The target was a phage head-tail adapter protein.

Target sequence: MRDISCKLLSTTLITDSIGVQKEKIEEVEIPIIKVEDIYEKEFYRANEQGYKPTLRLRISSLNYDDQEELIYMNKKYSIIRKQEPTADELILVCERKIKNVK

Starting minibinder sequence: GSDDDDDEEKRRRYIRAVERYYNLYKELIKENPKKYSKKIIDFYLRMFENFYRRAKKKGLASPEVLEAIQRYYDRIKKEAQ

Predicted starting complex, target first:
């Protein structure tokens, strides 16, 4: 069974009782409408630009609040592109981050 | 500005989205092994509770929107029995 949800991630800065700023990561679980296929042409084009698109998730636009990252099937993804096939739905184009770039 | 028609369209769009997720729920129950039914049911009950809260937060909580969400929630809950 494919996972039926993902967690959209946002980062908020909070200040503790002694004034130290810390990052708080908020997760919002949302239902996925469909896991979309990645077309061969799009895969090769993105690779030329240094991206590896490995996930396209269709969701209702009403569930999205401009998050930049998500977790799907226990893997973390960056949202690199939004496609709007209709006014009601978004496709989030996602990649796993390329490791150890310094 | 004066965008009453825009607000009504947003409410109609919300109802369509809720209906689409209900139909997906039905497909997931049908297409998946029975051992996953409880997970799917529990998840969608939480999601419809979230749709209810989110409608209020976004100013879309008209009687039509709330009744549509409640109707699908009740159907899913009945199926959990």
């Amino acid at each position: 069974m494919r996972d039926i949800s993902c967690k959209l991630l946002s980062t908020t800065l909070i200040t503790d009782s002694i004034g130290v700023q810390k990052e708080k990561i908020e997760e919002v679980e949302i239902p996925i409408i469909k896991v979309e296929d990645i077309y061969e042409k799009e895969f090769y084009r993105a690779n030329e630009q240094g991206y590896k698109p490995t996930l396209r998730l269709r969701i209702s636009s009403l569930n999205y609040d401009d998050q930049e990252e998500l977790i799907y099937m226990n893997k973390k993804y960056s949202i690199i592109r939004k496609q709007e096939p209709t006014a009601d739905e978004l496709i989030l184009v996602c990649e796993r981050k390329i490791k150890n770039v310094k | 500005g004066s965008d009453d028609d825009d607000d009504e369209e947003k409410r109609r769009r919300y109802i369509r989205a809720v209906e689409r997720y209900y139909n997906l729920y039905k497909e997931l129950i049908k297409e998946n092994p029975k051992k996953y039914s409880k997970k799917i049911i529990d998840f969608y009950l939480r999601m419809f509770e979230n749709f209810y809260r989110r409608a209020k937060k976004k100013g879309l909580a008209s009687p039509e929107v709330l009744e549509a969400i409640q109707r699908y929630y009740d159907r899913i809950k009945k199926e959990a029995q």

Every structure and every change in binding described here was computed, and none was measured.

The first mutant had leucine in place of Phe43, a residue in the binder's second helix whose ring lay against the target's Ile4, Ser5, Glu29 and Pro31. Predicted affinity fell, so the starting design remained the parent sequence. Leucine reached the same residues, but contacts shifted elsewhere, and binder Arg16 lost its salt bridge to target Asp88. The smaller side chain probably filled this patch less well than a flat ring.

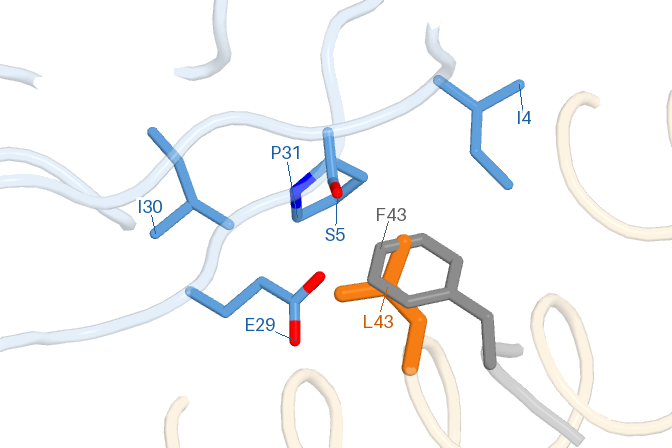
Leucine (orange) in place of Phe43 (gray), with target Ile4, Ser5, Glu29, Ile30 and Pro31 in blue. Dashes in these pictures mark polar contacts in a single prediction; the text follows the consensus of the predictions, so the two can differ.

Two substitutions in the first helix came next: tryptophan in place of Tyr14, which rested on target Leu62, and lysine in place of Arg16, the partner of target Asp88. The modelled interaction got weaker. Both new residues kept those contacts, but binder Tyr21 and Phe51 lost theirs with target Pro31. Even conservative changes may have nudged the helices out of position.

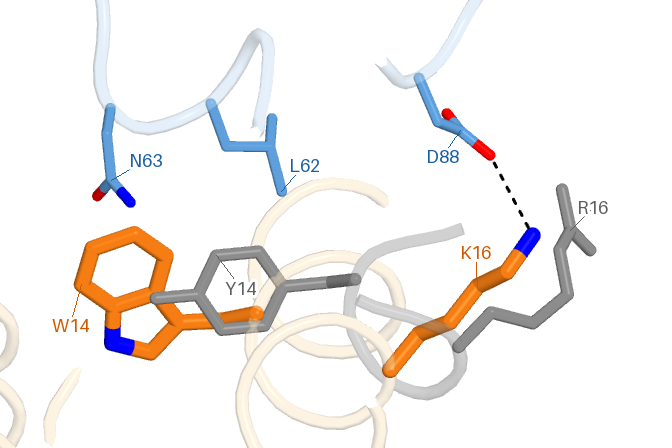
Tryptophan in place of Tyr14 and lysine in place of Arg16, near target Leu62, Asn63 and Asp88.

In the third helix, arginine was tried in place of Lys78, which had no lasting contact with the target. Predicted affinity stayed about level, and the parent sequence was retained. Arginine found no partner either, which likely explains the result, although binder Lys39 slipped away from target Met1.

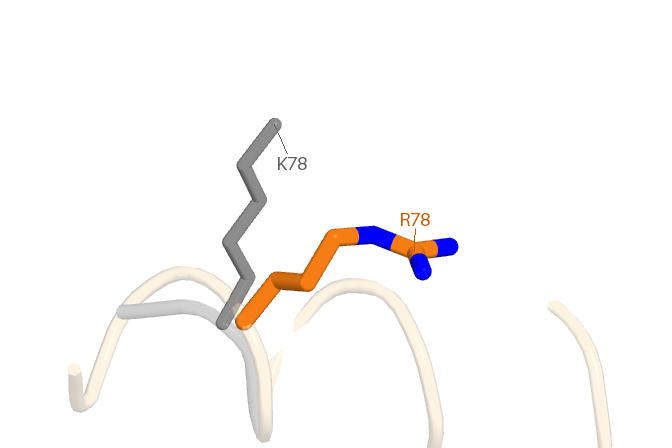
Arginine in place of Lys78, with no target residue near enough to show.

Another mutant carried lysine in place of Leu28, a first-helix residue that leaned on target Ile4. This lowered predicted affinity. Lysine still touched Ile4, but binder Tyr21 lost its hydrogen bond to the backbone of target Pro31. A flexible, charged side chain was presumably a poorer match for isoleucine than a branched hydrocarbon.

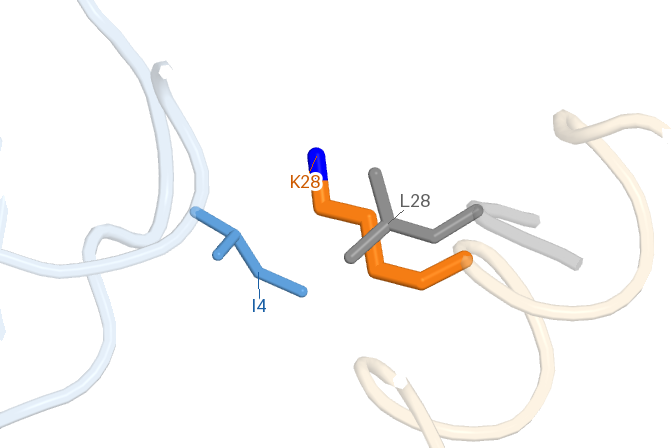
Lysine in place of Leu28, beside target Ile4.

Tyrosine in place of Asn32, in the loop after the first helix, was combined with aspartate in place of Tyr36, early in the second. Both original residues sat against target Met1. Predicted affinity rose, and this mutant became the parent sequence. Tyr32 made no consistent contact in this model and Asp36 only grazed Met1, so the contacts did not explain the gain.

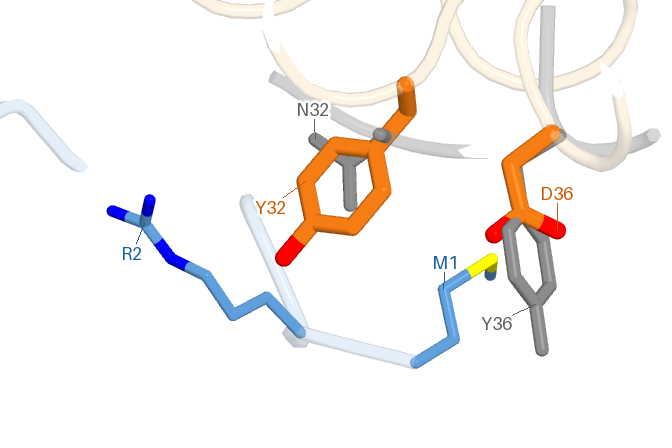
Tyrosine in place of Asn32 and aspartate in place of Tyr36, near target Met1 and Arg2.

Glutamate then went in place of the new Asp36, which just brushed target Met1. The modelled interaction was essentially unchanged, and aspartate stayed. Glutamate touched Met1 just as lightly, while binder Arg20 lost its packing against target Glu89. The length of the acidic side chain seemed to matter little.

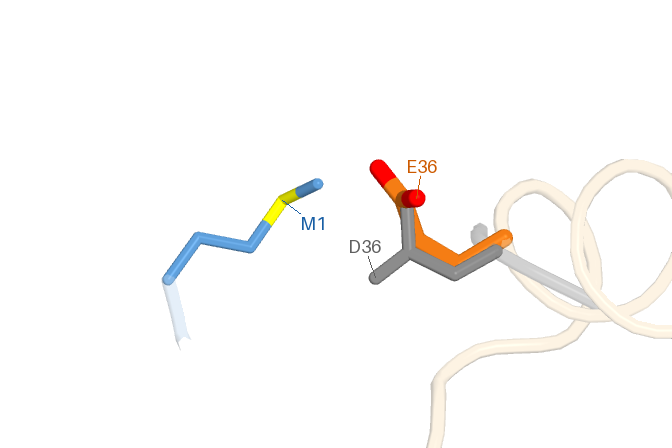
Glutamate in place of Asp36, beside target Met1.

The next mutant had glutamate in place of Arg20 in the first helix and glycine in place of Arg46 in the second. These arginines formed salt bridges with target Glu89 and Glu29, respectively. Predicted affinity fell sharply, and no reliable bound arrangement emerged. Plausibly, Glu20 repelled the target's Glu89 while glycine removed a charge pair and loosened the helix, but their effects could not be separated.

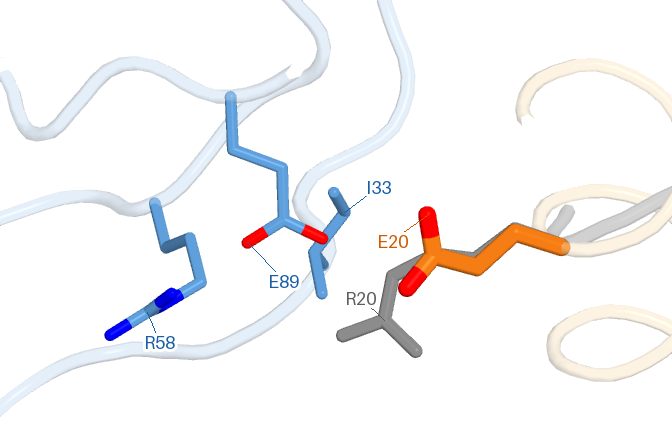
Glutamate in place of Arg20, with target Ile33, Arg58 and Glu89.

Asparagine was restored in place of Tyr32, which had no regular partner, together with glutamate in place of Asp36, at the fringe of target Met1. Predicted affinity hardly moved, and the parent sequence was kept. Asn32 made no lasting contact, and Glu36 only skimmed Met1. Because this mutant differed from the starting design only at position 36, the earlier gain probably came from exchanging Tyr36 for an acidic residue.

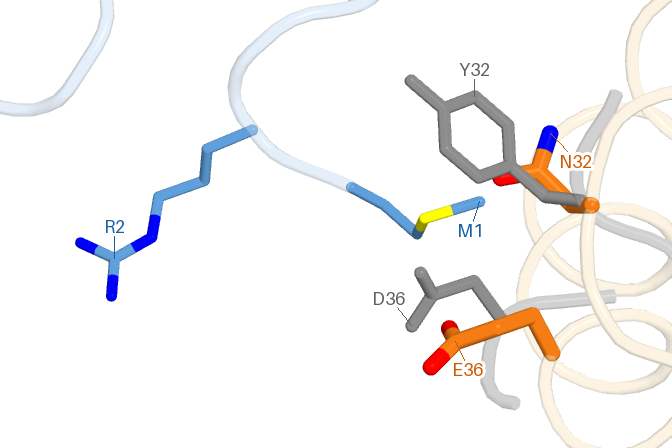
Asparagine in place of Tyr32 and glutamate in place of Asp36, near target Met1 and Arg2.

On the second helix, tyrosine in place of Phe43 was paired with methionine in place of Arg46. The phenylalanine covered target Ile4, Ser5, Glu29 and Pro31, and the arginine offset the charge of Glu29. The modelled interaction became much weaker, and the binder could not be placed with confidence. A hydroxyl forced into a snug patch, the loss of a salt bridge, or both could have been responsible.

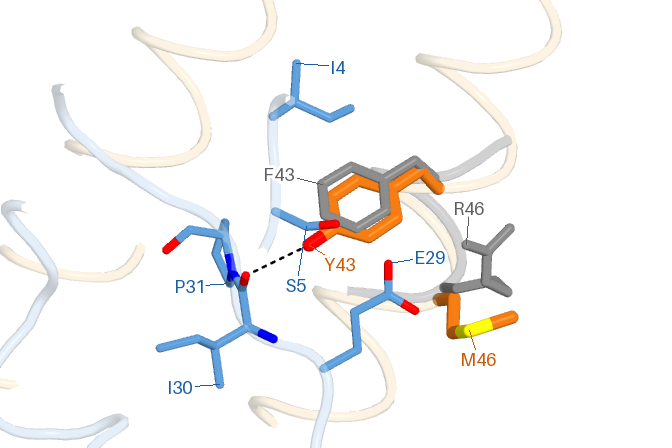
Tyrosine in place of Phe43 and methionine in place of Arg46, with target Ile4, Ser5 and Glu29 to Pro31.

A further mutant put serine in place of Ile40 and tyrosine in place of Arg54, toward opposite ends of the second helix. Ile40 scarcely reached target Ile4, whereas Arg54 hydrogen-bonded to the target's Leu62 backbone, lay against Asn63 and formed a salt bridge with Asp65. A large drop in predicted affinity followed, with no trustworthy model of the complex. Arg54 had more contacts to lose, though serine may also have destabilized the helix.

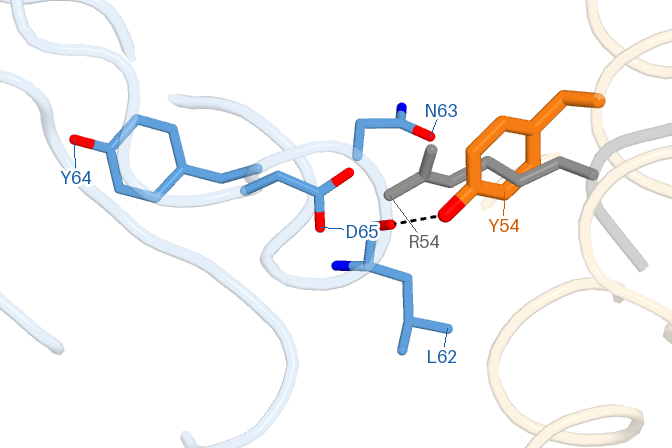
Tyrosine in place of Arg54, near target Leu62, Asn63, Tyr64 and Asp65.

At the end of the first helix, tryptophan went in place of Glu31, which had no stable contact with the target. Predicted affinity declined. Tryptophan made no such contact either, so the interface offered no clear explanation.

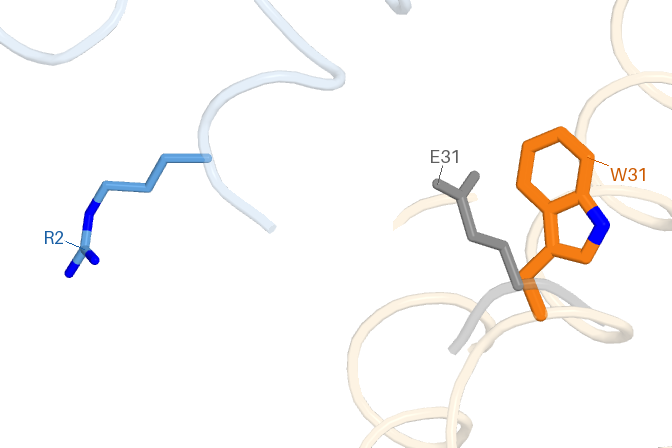
Tryptophan in place of Glu31, with target Arg2.

Glutamate in place of Arg20 returned, now with tyrosine in place of Phe51 in the second helix. Arg20 paired with target Glu89, and Phe51 rested on target Pro31. The modelled interaction weakened greatly. Glu20 sat close to the like-charged Glu89, Tyr51 shifted to target Leu62, and binder Tyr21 lost its hydrogen bond to the target's Pro31 backbone. Charge repulsion was a likely contributor, although the displaced ring may have added to the cost.

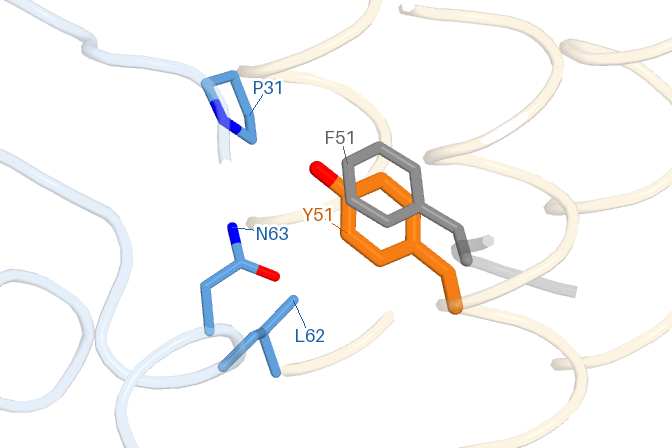
Tyrosine in place of Phe51, among target Pro31, Leu62 and Asn63.

Phenylalanine in place of Ala17 was tested alongside asparagine in place of Arg46. The first-helix alanine lightly touched target Ser60 and Leu62, while the arginine bridged to target Glu29. Predicted affinity dropped steeply, leaving the binder's position uncertain. There may have been no room for a ring at position 17, and a short, neutral asparagine could not reproduce the salt bridge.

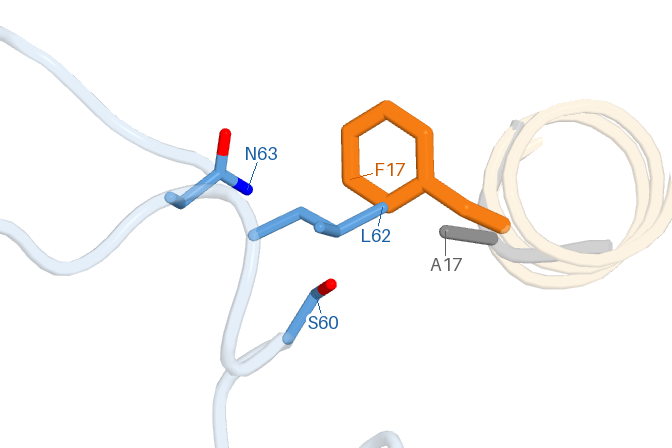
Phenylalanine in place of Ala17, near target Ser60, Leu62 and Asn63.

Tyrosine in place of Phe43 was then tried alone, at the patch formed by target Ile4, Ser5, Glu29 and Pro31. The modelled interaction was far weaker, and no dependable complex was obtained. One added hydroxyl was thus enough for a large loss, without any change at Arg46. Together with the leucine result, this suggested a site that suited a flat ring but could not accommodate a polar group at its tip.

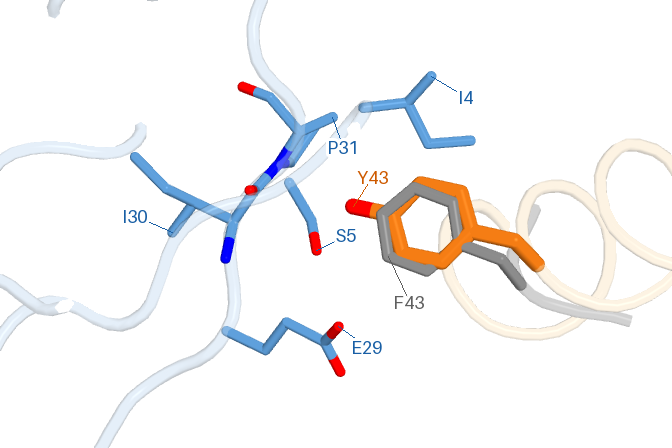
Tyrosine in place of Phe43, with target Ile4, Ser5, Glu29, Ile30 and Pro31.

Leucine in place of Phe43, on that same patch, was next joined by isoleucine in place of Arg54, which engaged target Leu62, Asn63 and Asp65. Predicted affinity fell a long way. Binder Leu43 and Phe51 both missed target Pro31, though Tyr44 moved onto it, and Ile54 only brushed target Leu62 and Asn63. Leucine alone had cost less in the starting design, so losing the arginine's polar contacts probably deepened the fall.

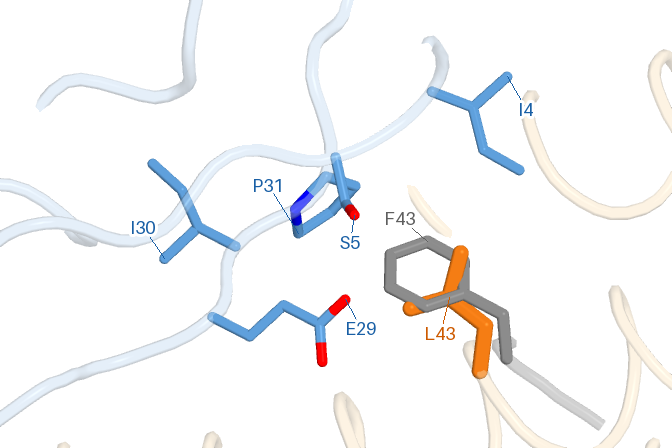
Leucine in place of Phe43, facing target Ile4, Ser5 and Glu29 to Pro31.

The following mutant had aspartate in place of Tyr14, which lay on target Leu62, and glutamine in place of Tyr32, which lacked a consistent partner. The result was a much weaker modelled interaction, with no convincing placement of the binder. Since position 32 had already tolerated asparagine, the likelier cause was a short, charged aspartate facing the target's hydrophobic leucine.

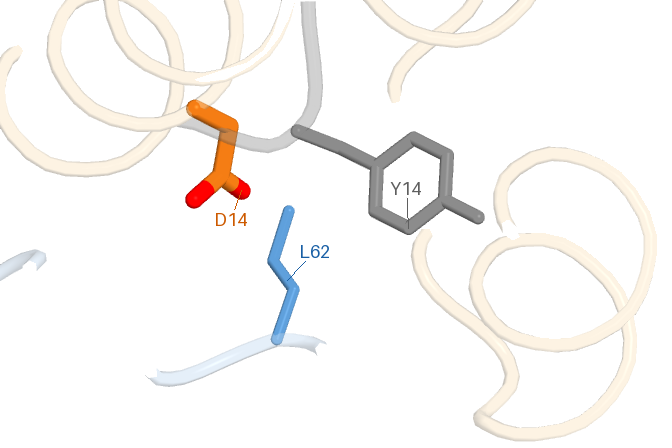
Aspartate in place of Tyr14, beside target Leu62.

Midway along the second helix, phenylalanine went in place of Met47, which touched target Glu29, Ile30 and Pro31. The modelled interaction got stronger, and the substitution joined Tyr32 and Asp36 in the parent sequence. Phe47 kept Ile30 and Pro31 and traded Glu29 for target Asn63. Around it, binder Phe43 gained target Ile30, binder Tyr44 settled on Pro31, and binder Tyr21 left Pro31 and gained a hydrogen bond to the side chain of target Ser60. The broad, rigid ring probably filled the middle of the interface better than methionine had.

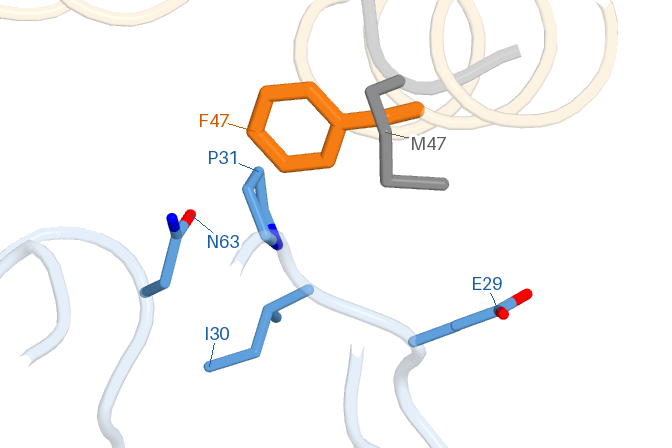
Phenylalanine in place of Met47, with target Glu29, Ile30, Pro31 and Asn63.

On this background, tryptophan in place of Arg16 was combined with isoleucine in place of Arg54. Arg16 formed a salt bridge with target Asp88, and Arg54 now hydrogen-bonded to target Asn63. Predicted affinity plunged. Trp16 lay against Asp88 without balancing its charge, Ile54 had no lasting contact, and binder Phe47 lost target Ile30. Hydrophobic side chains seemed poorly suited to these polar partners, though neither substitution was tested alone.

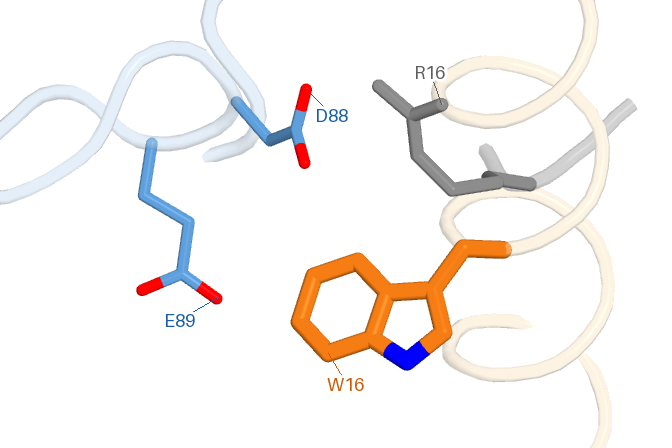
Tryptophan in place of Arg16, near target Asp88 and Glu89.

Asparagine was tried in place of Phe47, whose ring spanned target Ile30, Pro31 and Asn63. This made the modelled interaction far weaker. Asn47 reached only Pro31, binder Arg54 lost its hydrogen bond to target Asn63, and binder Lys58 lost a salt bridge to target Asp65. With phenylalanine ahead of both methionine and asparagine, the site appeared to reward a large nonpolar surface.

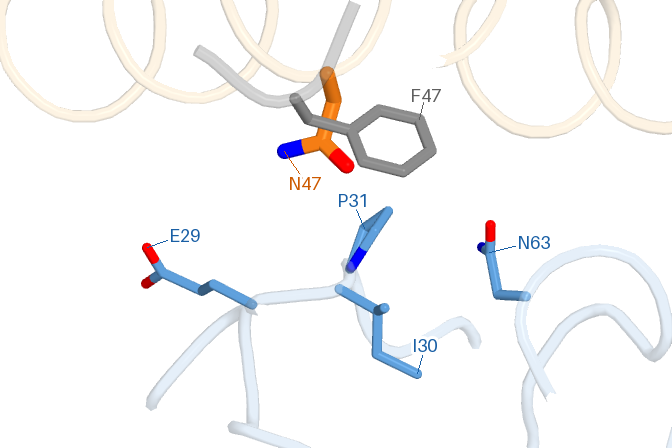
Asparagine in place of Phe47, with target Glu29, Ile30, Pro31 and Asn63.

The best design overall carried tyrosine in place of Asn32, aspartate in place of Tyr36 and phenylalanine in place of Met47. Its predicted affinity was far above that of the starting design, and its interface was modelled with confidence.

Final sequence: GSDDDDDEEKRRRYIRAVERYYNLYKELIKEYPKKDSKKIIDFYLRFFENFYRRAKKKGLASPEVLEAIQRYYDRIKKEAQ

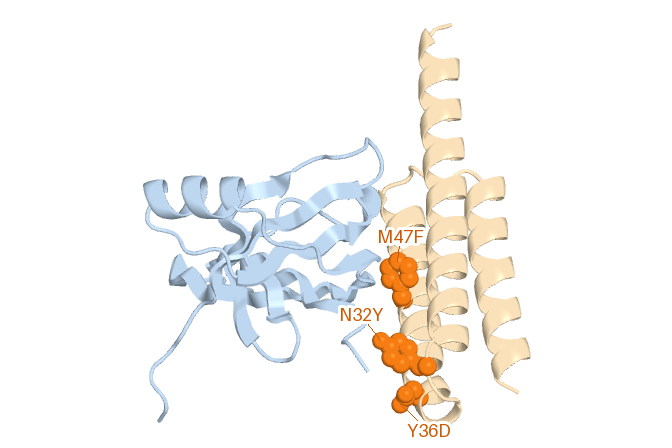
The final complex, with the target in pale blue, the binder in pale orange and the substituted side chains as orange spheres.

Against this target, the predictions favored an aromatic center. Phenylalanines at binder positions 43 and 47 covered the target surface around Ile30 and Pro31, supported by binder Tyr44, while binder Tyr21 hydrogen-bonded to target Ser60 and Asn63. Binder Tyr14, Leu24 and Leu28 added nonpolar contacts with target Leu62, Ile33 and Ile4, respectively.

Around that center, the models favored positive side chains facing the target's acids: binder Arg13 and Arg16 at Asp88, Arg20 at Glu89, Arg46 at Glu29, Lys39 at Asp3 and Lys58 at Asp65. Binder Arg54 supplied a hydrogen bond to target Asn63. The evidence for these came from contacts and paired substitutions, so their individual worth was less certain. Near target Met1, an acidic residue appeared preferable to tyrosine at binder position 36, while position 32 accepted tyrosine or asparagine.

The predictions argued against leucine and especially tyrosine at binder position 43, a small polar residue at 47, lysine at 28 and tryptophan at 31. More tentatively, they disfavored an acid at 14 or 20, a bulky ring at 17, and trading the interface arginines for uncharged side chains.